A phenylalanine on a beta strand, with aliphatic side chains nearby and glutamates beyond them, is the landmark of this site on a translation elongation factor-like protein from the Patescibacteria group. The binder is an antibody Fv. Its structures and the effect of each mutation are computed, not measured.

Target sequence: MLEIKDRKMTYQKVGKVVHFFDKILVAVIEATDGAIKVGDMVRIGEEGTGVEQKVESMQVEHAQVDGVAKGKEAALKVTAAVKTGDVVYKVKE

Starting Fv: VH: DVQLQESGPGLVKPSQSLSLTCTVTGYSSTSVYIENWIRQFPGNELEWMGYILFNILNVYNPSLKSRISITRDTSKNQFFLQLNPVTTEDTATYYCARTILRAGFFSYWGQGTLVTVSA VL: DIKMTQSPSLMSASPGEKVTMTCSASSSVNNVYWYQQKPRSSPKPWIYLTSNLESGVPARFSGSGSGTSYSLTISSMEAEDAATYYCQQFDSDPLTFGAGTKLEIK

A model of the two together, with the target as the first chain:
Amino acid sequence: MLEIKDRKMTYQKVGKVVHFFDKILVAVIEATDGAIKVGDMVRIGEEGTGVEQKVESMQVEHAQVDGVAKGKEAALKVTAAVKTGDVVYKVKE
Amino acid sequence: DVQLQESGPGLVKPSQSLSLTCTVTGYSSTSVYIENWIRQFPGNELEWMGYILFNILNVYNPSLKSRISITRDTSKNQFFLQLNPVTTEDTATYYCARTILRAGFFSYWGQGTLVTVSA
Amino acid sequence: DIKMTQSPSLMSASPGEKVTMTCSASSSVNNVYWYQQKPRSSPKPWIYLTSNLESGVPARFSGSGSGTSYSLTISSMEAEDAATYYCQQFDSDPLTFGAGTKLEIK
Repeated sequence: MLEIKDRKMTYQKVGKVVHFFDKILVAVIEATDGAIKVGDMVRIGEEGTGVEQKVESMQVEHAQVDGVAKGKEAALKVTAAVKTGDVVYKVKE
Repeated sequence: DVQLQESGPGLVKPSQSLSLTCTVTGYSSTSVYIENWIRQFPGNELEWMGYILFNILNVYNPSLKSRISITRDTSKNQFFLQLNPVTTEDTATYYCARTILRAGFFSYWGQGTLVTVSA
Repeated sequence: DIKMTQSPSLMSASPGEKVTMTCSASSSVNNVYWYQQKPRSSPKPWIYLTSNLESGVPARFSGSGSGTSYSLTISSMEAEDAATYYCQQFDSDPLTFGAGTKLEIK
């Protein structure tokens, strides 16, 4: 019996992790290749081992923001530990 | 571009509190950074004292843990160091610095201010 | 704490000589960061993420290494390169610096 989970998720590289604050599970993401918005589905890290999550909140300086434009940085709450250098992909359906 | 400037008393008596202000001016092209205090002892050893990430996280050197407080006033674009109580071993040049997290190091430094702790 | 050990503590080089100084970490780090400090000045950002030169740093400088062993190299010493160089790790709290290598011109 085959359960159909063979949908290929489209992954677009949008950025990378430049720092991780482990005490508060916050990753600093640089949007090197594309914008990231609250509500986007992302994968941080490699397929199979990376953190997949919805972007629930983003912050710059001391303010919550709706997203980060290409070439800019933002702090992102993550659901599990990530590493500096991890590539961030936006998942499209 | 960003400039940092330390201010505060240059002489503090033992057992009292050291309070310093870092005033940040200029335009920043980056939007996520941490603000640090670093000191340099006579003999040139550098010690990171702690940082603050906006209003959400403070991290302090364990060697200073119960004596140090770092705070900020966003409306004045300032952040502060308190070290209490001090001894003569706290005599050092104190620097404020901002880390641009993409780069991962102390990207902007103040000029430093000498604080002497003596009776 | 990750201890950063710099060697040598003091060295001299003539103009045109190749200079190499080292920075060892007591446990593995992902990257090392370098600062140049001249007398009566604050440390200046110099090399970040092990091998990337900060804006304005002369191309004769380079950084390399991995794990616990890192180095800063000057391909051809110039008088203006005389300074103290500090390495630093940003992987683990507390953030720590090496004790510095003082480089003098002969």

H: and L: mark the heavy and light chains, and residues without a prefix belong to the target. Numbering is sequential along each chain and follows no antibody scheme. The phenylalanine is Phe21, which shares the strands with His19, Val26, Val28, Glu30 and Glu73, while loops supply Ile24 and the stretch from Gln59 to His62. Each step modifies the incumbent, the best design so far, and is judged against it.

The first step is H:p.Leu57Pro, in CDR-H2, where the leucine rests against Phe21 and Ile24. Applied to this binder, it is predicted to be detrimental to binding. Proline only grazes Ile24 and no longer reaches Phe21. H:Tyr33 picks up His62 and H:Leu53 picks up Val26, but these apparently cannot replace the leucine's nonpolar contact.

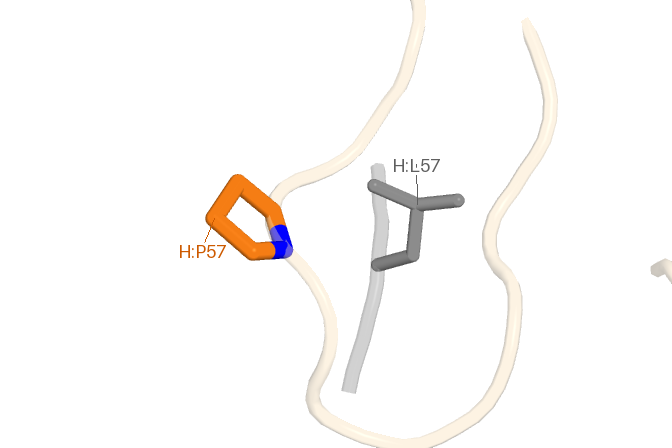
H:p.Leu57Pro with the old binder laid onto the new pose, old side chain gray and new one orange; target residues, blue in the close-ups, are too distant to appear here. The close-ups each come from a single predicted structure, whose polar contacts are dashed; the description keeps to bonds found in a majority of the models.

H:p.Tyr33Gly removes a CDR-H1 ring that lies against Glu61. The predicted verdict is strongly unfavorable. Glycine makes no lasting contact, the backbone hydrogen bond between H:Ser31 and Glu61 goes, and both H:Ile34 and H:Tyr51 leave Phe21. H:Glu35 also ends up near the like charge of Glu61. The tyrosine probably helps position the whole loop.

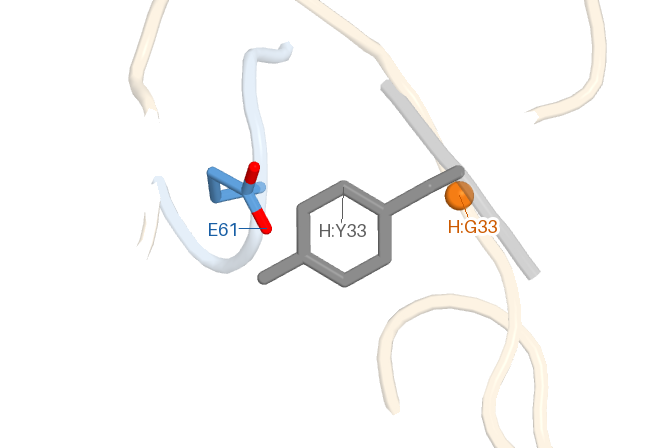
H:p.Tyr33Gly, shown with Glu61.

H:p.Ser31Thr adds a methyl group to a CDR-H1 serine that touches Val60, pairs backbone to backbone with Glu61 and hydrogen bonds to the backbone of Glu73. Modelling suggests that recognition is essentially unaffected, and the incumbent stays. Threonine keeps all these interactions, as might be expected of another small hydroxyl residue. H:Arg102 loses its salt bridge to Glu30 at no evident cost.

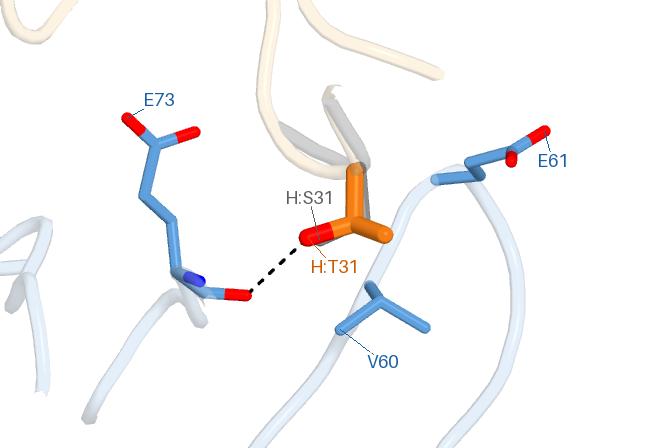
H:p.Ser31Thr, shown with Val60, Glu61 and Glu73.

H:p.Leu53Arg puts a charge in CDR-H2 where leucine contacts Phe21. The computed outcome is a greatly destabilized complex. The variant has no reliable placement on the target, so its contacts cannot be read. A plausible cause is the cost of burying a guanidinium group against a nonpolar patch.

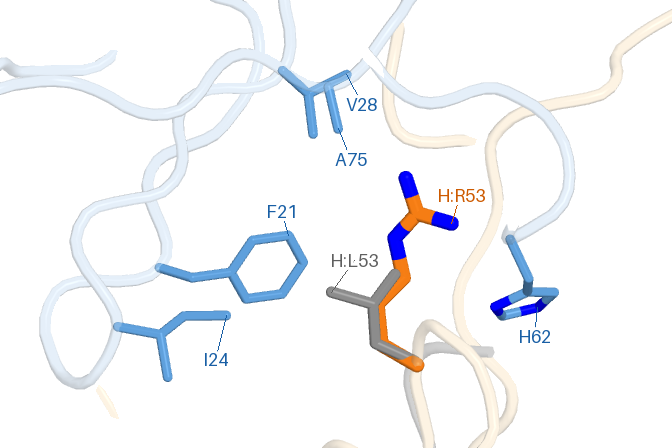
H:p.Leu53Arg, shown with Phe21, Ile24, Val28, His62 and Ala75.

The next step combines H:p.Phe54Leu + H:p.Asn55Asp + L:p.Asp91Glu. The CDR-H2 phenylalanine covers Val60 and Glu61, while the other two residues have no stable contact. Together the mutations are predicted to weaken binding. H:Leu54 keeps Glu61 but loses Val60, H:Asp55 hydrogen bonds to His62, and L:Glu91 stays off the target. The smaller side chain at H:54 is a suspect, though this step cannot separate the three.

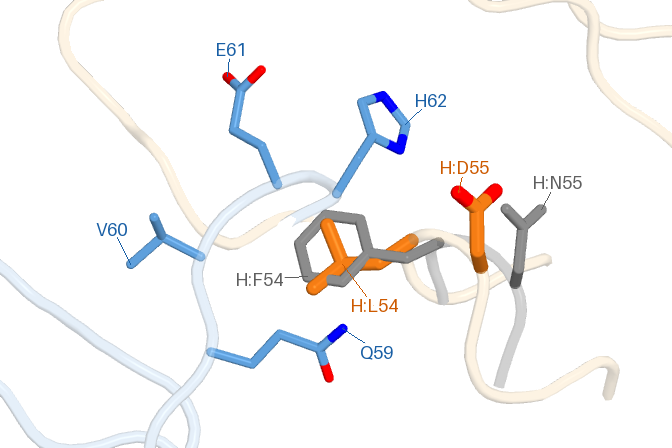
H:p.Phe54Leu + H:p.Asn55Asp, shown with Gln59, Val60, Glu61 and His62.

H:p.Leu53Phe exchanges the leucine on Phe21 for an aromatic ring. The modelled verdict is favorable, and this design becomes the incumbent. The ring keeps Phe21 and extends to Ile24 and Val26, while framework H:Arg72 comes against His62. H:Arg102 again gives up the Glu30 salt bridge. Set beside the arginine result, this suggests that the position welcomes bulk as long as it is nonpolar.

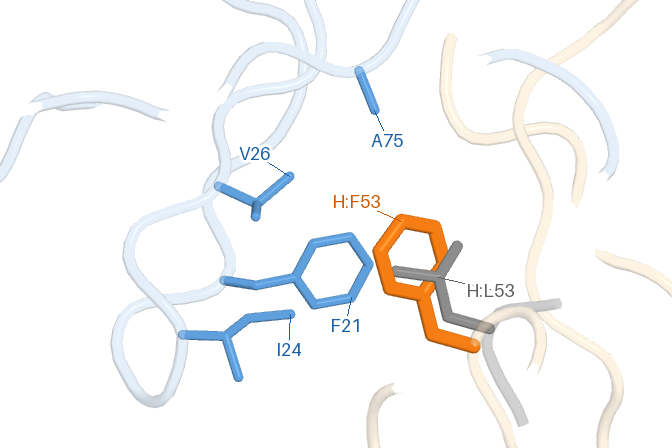
H:p.Leu53Phe, shown with Phe21, Ile24, Val26 and Ala75.

H:p.Leu57Ile swaps isomers at a residue that now touches Phe21, Lys23 and Ile24. The prediction is that recognition suffers badly. Isoleucine retains Lys23 and Ile24 but, like proline, misses Phe21. H:Phe53 also slips off Ile24 and Val26, and H:Thr30 off Val60. Branching closer to the backbone may spoil the fit of the surrounding cluster, so hydrophobicity alone seems insufficient here.

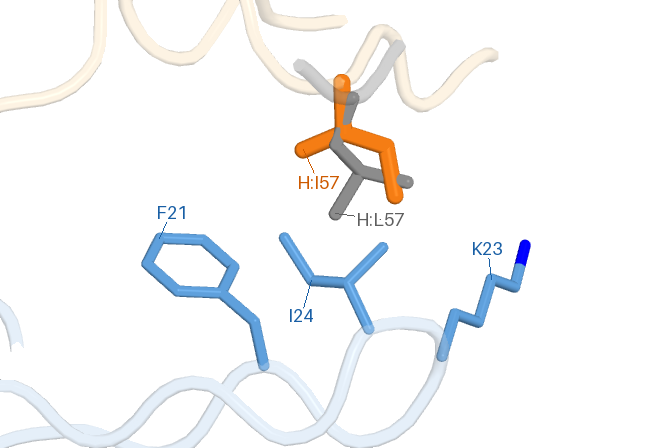
H:p.Leu57Ile, shown with Phe21, Lys23 and Ile24.

H:p.Tyr51Val shortens another CDR-H2 residue that leans on Phe21. The complex is predicted to be much less stable, and no dependable binding geometry emerges. Valine probably lacks the reach of the tyrosine, whose ring may also support neighboring binder side chains.

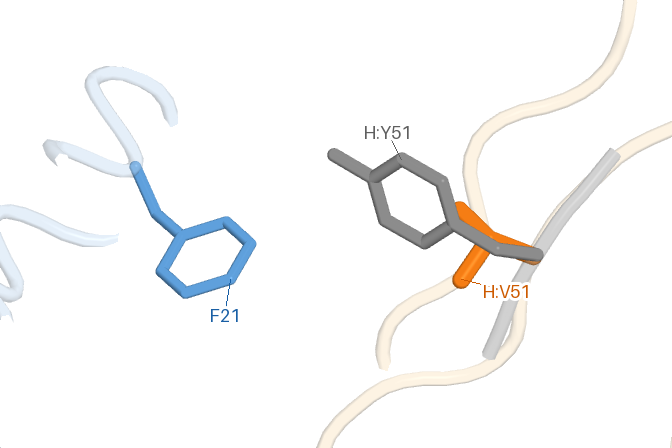
H:p.Tyr51Val laid onto the earlier design's pose, shown with Phe21.

In H:p.Ser29Arg + H:p.Tyr33Ala + H:p.Tyr51Gln, the serine only brushes Glu61 and Lys72, H:Tyr33 lies on Glu61 and hydrogen bonds to His62, and H:Tyr51 meets Phe21. The combination is predicted to be highly detrimental to binding. Its placement is too uncertain to interpret. Replacing either tyrosine has already proved costly in the predictions, so their joint removal could explain the result, and the arginine's own effect is unknown.

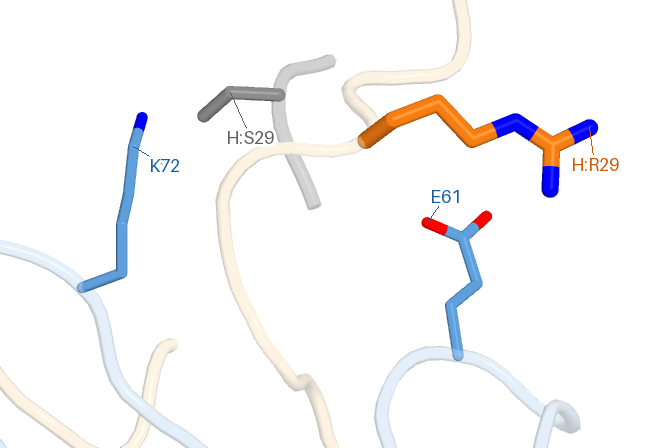
H:p.Ser29Arg from this variant, laid onto the earlier design's pose and shown with Glu61 and Lys72.

H:p.Ile100His alters a CDR-H3 residue in only marginal contact with Glu73. The computed verdict is unfavorable. Histidine finds no consistent partner, L:Phe90 leaves His19, and H:Ser31 takes over from H:Thr30 on Val60. These shifts do not clearly explain the loss, although the isoleucine may help shape its loop.

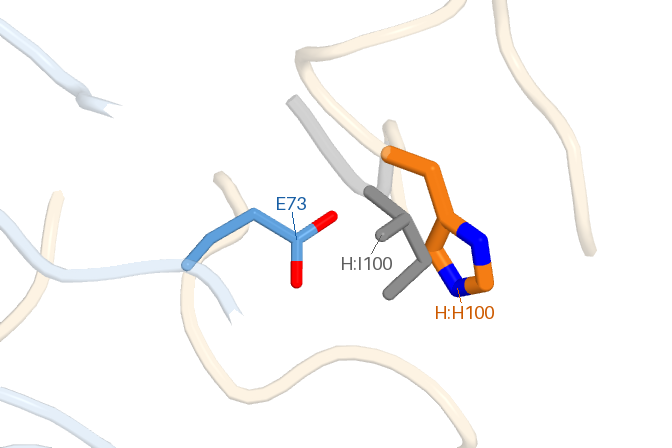
H:p.Ile100His, shown with Glu73.

H:p.Glu35Trp + H:p.Ile56Leu + H:p.Gly104Lys spans the heavy-chain CDRs. The isoleucine touches Ile24, and neither the glutamate nor the glycine engages the target steadily. Modelling suggests that the set enhances recognition, and it is carried forward as the new incumbent. H:Trp35 lies against Glu61 and hydrogen bonds to it, H:Leu56 keeps Ile24, and H:Lys104 reaches His19. H:Phe54 gains Gln59 and Ala75, H:Ser31 hydrogen bonds to Glu73, and both H:Phe54 and H:Arg72 release His62. Trading an acid for a hydrogen bond donor near Glu61 makes chemical sense, but the gain cannot be assigned to any one mutation.

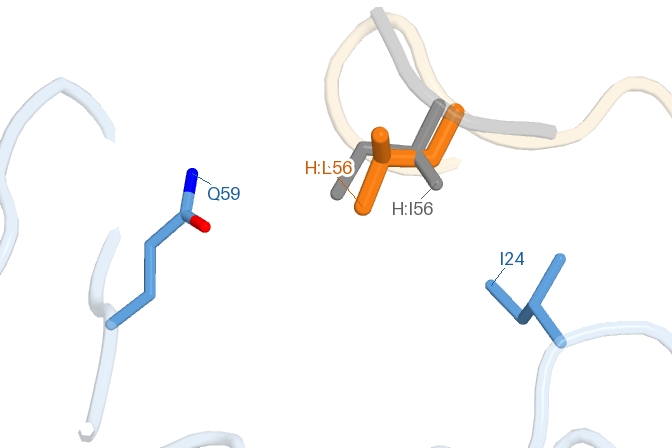
H:p.Ile56Leu from this variant, shown with Ile24 and Gln59.

H:p.Phe54Leu now appears alone, replacing a ring that spans Gln59, Val60, Glu61 and Ala75. The predicted outcome is a destabilized complex. Leucine holds Gln59 and Glu61 but loses Val60 and Ala75, although H:Phe53 gains Val28. Val60 was also lost in the earlier combination, which suggests that the broad ring is needed to cover this nonpolar spot.

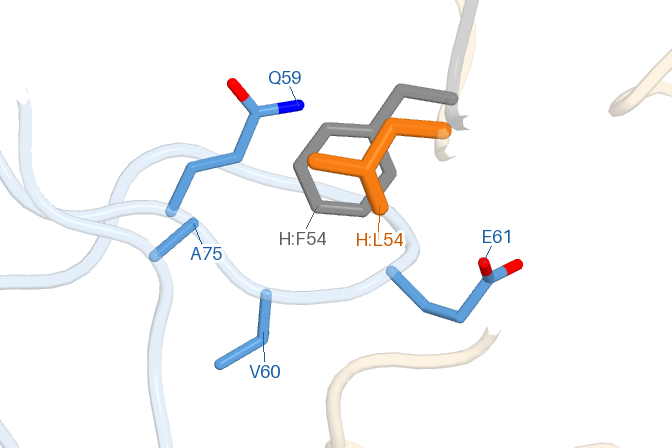
H:p.Phe54Leu, shown with Gln59, Val60, Glu61 and Ala75.

H:p.Ser31Arg lengthens the residue that pairs with the Glu61 backbone and both touches and hydrogen bonds to Glu73. It is expected to be very damaging to binding. Arginine forms salt bridges with Glu30 and Glu73, and the H:Val32 backbone bonds to Glu73, but the backbone pairing with Glu61 disappears. Threonine preserved that pairing and was tolerated, so a compact residue that keeps the loop in register seems to matter more than complementary charge.

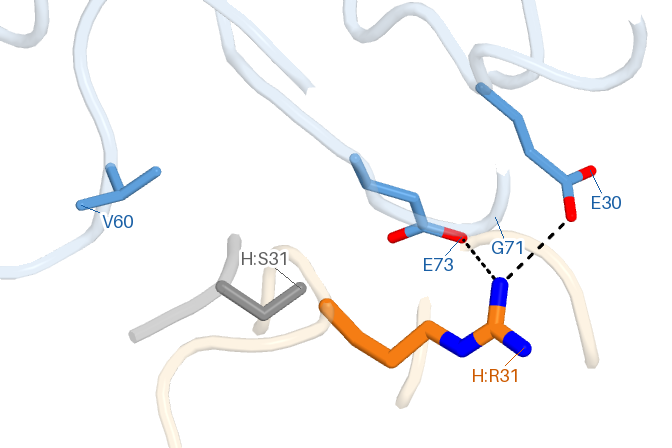
H:p.Ser31Arg, shown with Glu30, Val60, Gly71 and Glu73.

H:p.Val32Leu enlarges a CDR-H1 residue seated on Val28, Glu73 and Ala74. The modelled verdict is strongly unfavorable. Leucine keeps those neighbors and adds Val60 and Ala75, and H:Tyr27 gains a hydrogen bond to Glu61. However, H:Ser31 loses its backbone bond to Glu61, and H:Tyr33 and H:Trp35 stop packing against that residue. The extra bulk probably wedges the loop out of position, so touching more of the target gives a poorer fit.

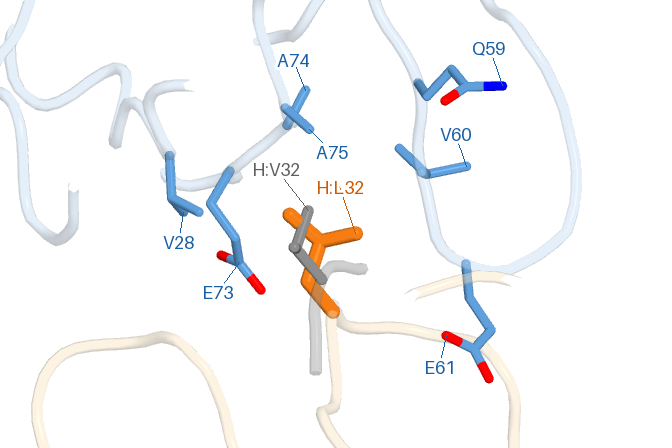
H:p.Val32Leu, shown with Val28, Gln59 to Glu61, and Glu73 to Ala75.

H:p.Arg102His replaces the CDR-H3 arginine that lies along Val18, Glu30 and Glu73 and forms a salt bridge with Glu73. Recognition is predicted to be severely hindered. Histidine still touches Val18 and hydrogen bonds to Glu73, but the salt bridge and the Glu30 contact are gone, and H:Lys104 leaves His19. A shorter, mostly neutral side chain is probably a poor match for this acidic patch.

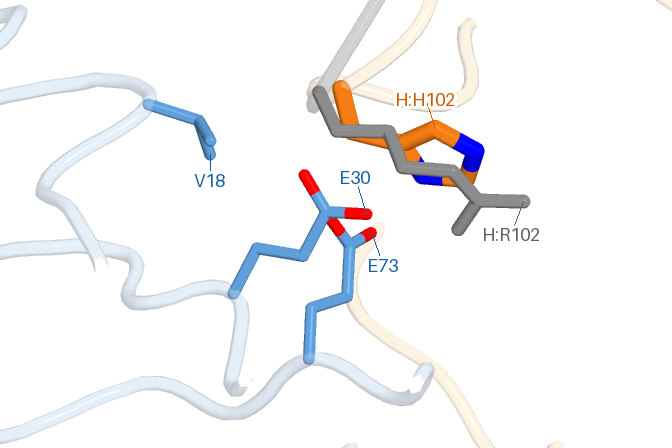
H:p.Arg102His, shown with Val18, Glu30 and Glu73.

H:p.Ser31Arg + H:p.Val32Leu + H:p.Asn58Thr changes the serine bonded to Glu61 and Glu73, the valine on Val28, Glu73 and Ala74, and a CDR-H2 asparagine with no regular contact. The computed outcome is a far less stable complex, with no trustworthy pose. Each CDR-H1 mutation disrupted the Glu61 backbone pairing on its own, so together they probably suffice as an explanation. The threonine cannot be judged.

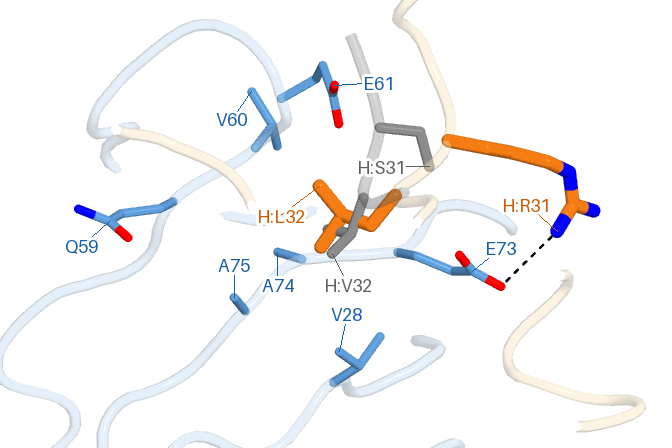
H:p.Val32Leu + H:p.Ser31Arg, shown with Val28, Gln59 to Glu61, and Glu73 to Ala75.

H:p.Val32Leu + H:p.Phe54Leu + L:p.Ser92Asn alters that same valine, the ring over Gln59 to Glu61 and Ala75, and a CDR-L3 serine that does not engage the target. The set is predicted to weaken binding greatly. H:Leu32 reaches Val60 and Ala75, the residues that H:Leu54 gives up, and L:Asn92 makes no steady contact. Yet H:Ser31 loses its hydrogen bonds to Glu61 and Glu73, and H:Trp35 its bond to Glu61. Shrinking one side chain apparently does not make up for enlarging the other.

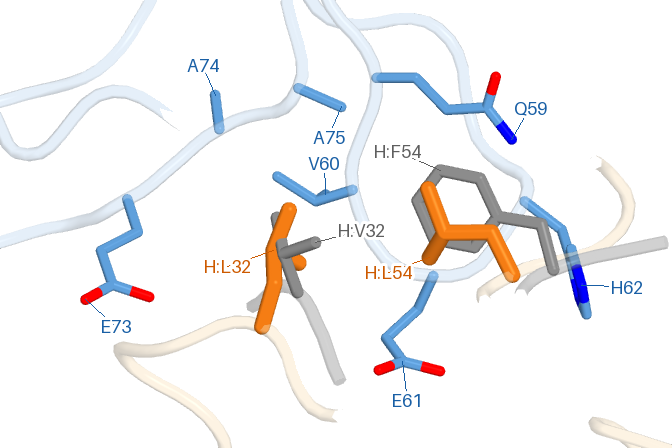
H:p.Val32Leu + H:p.Phe54Leu, shown with Gln59 to His62 and Glu73 to Ala75.

H:p.Lys104Arg keeps the positive charge of a CDR-H3 residue resting on His19. The predicted verdict is unfavorable. Arginine hydrogen bonds to His19 in place of packing against it. Lysine's aliphatic stem may sit better on the ring, though so modest a change in contacts leaves the reason uncertain.

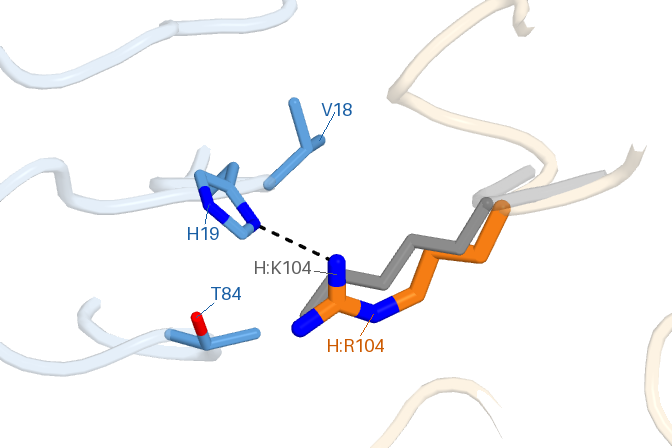
H:p.Lys104Arg, shown with Val18, His19 and Thr84.

The best design overall carries H:p.Glu35Trp + H:p.Leu53Phe + H:p.Ile56Leu + H:p.Gly104Lys, with the light chain unchanged. It is predicted to bind far better than the starting Fv, through a confidently modelled interface.

Final Fv: VH: DVQLQESGPGLVKPSQSLSLTCTVTGYSSTSVYIWNWIRQFPGNELEWMGYIFFNLLNVYNPSLKSRISITRDTSKNQFFLQLNPVTTEDTATYYCARTILRAKFFSYWGQGTLVTVSA VL: DIKMTQSPSLMSASPGEKVTMTCSASSSVNNVYWYQQKPRSSPKPWIYLTSNLESGVPARFSGSGSGTSYSLTISSMEAEDAATYYCQQFDSDPLTFGAGTKLEIK

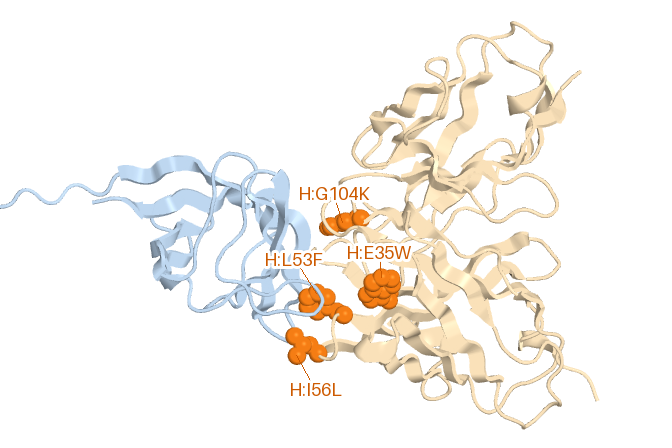
The whole final complex, with the target pale blue, the binder pale orange and the side chains that differ from the start as orange spheres.

On this target, the predictions favor a close-fitting nonpolar cluster around Phe21, Ile24 and Val26, with tyrosine at H:51, phenylalanine at H:53 and leucine at H:57, accompanied by H:Ile34, H:Leu56 and H:Leu101. Along Gln59 to Glu61 they favor aromatic rings at H:33 and H:54, and a backbone hydrogen bond to Glu61 from a small residue at H:31, next to a compact valine at H:32. The best design also gives Glu61 a hydrogen bond from H:Trp35 and a salt bridge from framework H:Arg72, neither tested in isolation. Glu73 appears to want arginine at H:102, whereas a salt bridge to Glu30 looks dispensable. Lysine is preferred to arginine at H:104 beside His19, and isoleucine to histidine at H:100. The predictions argue against putting charge into the Phe21 cluster, trimming the aromatic rings, or adding bulk in CDR-H1 that wins new contacts at the expense of the Glu61 backbone pairing.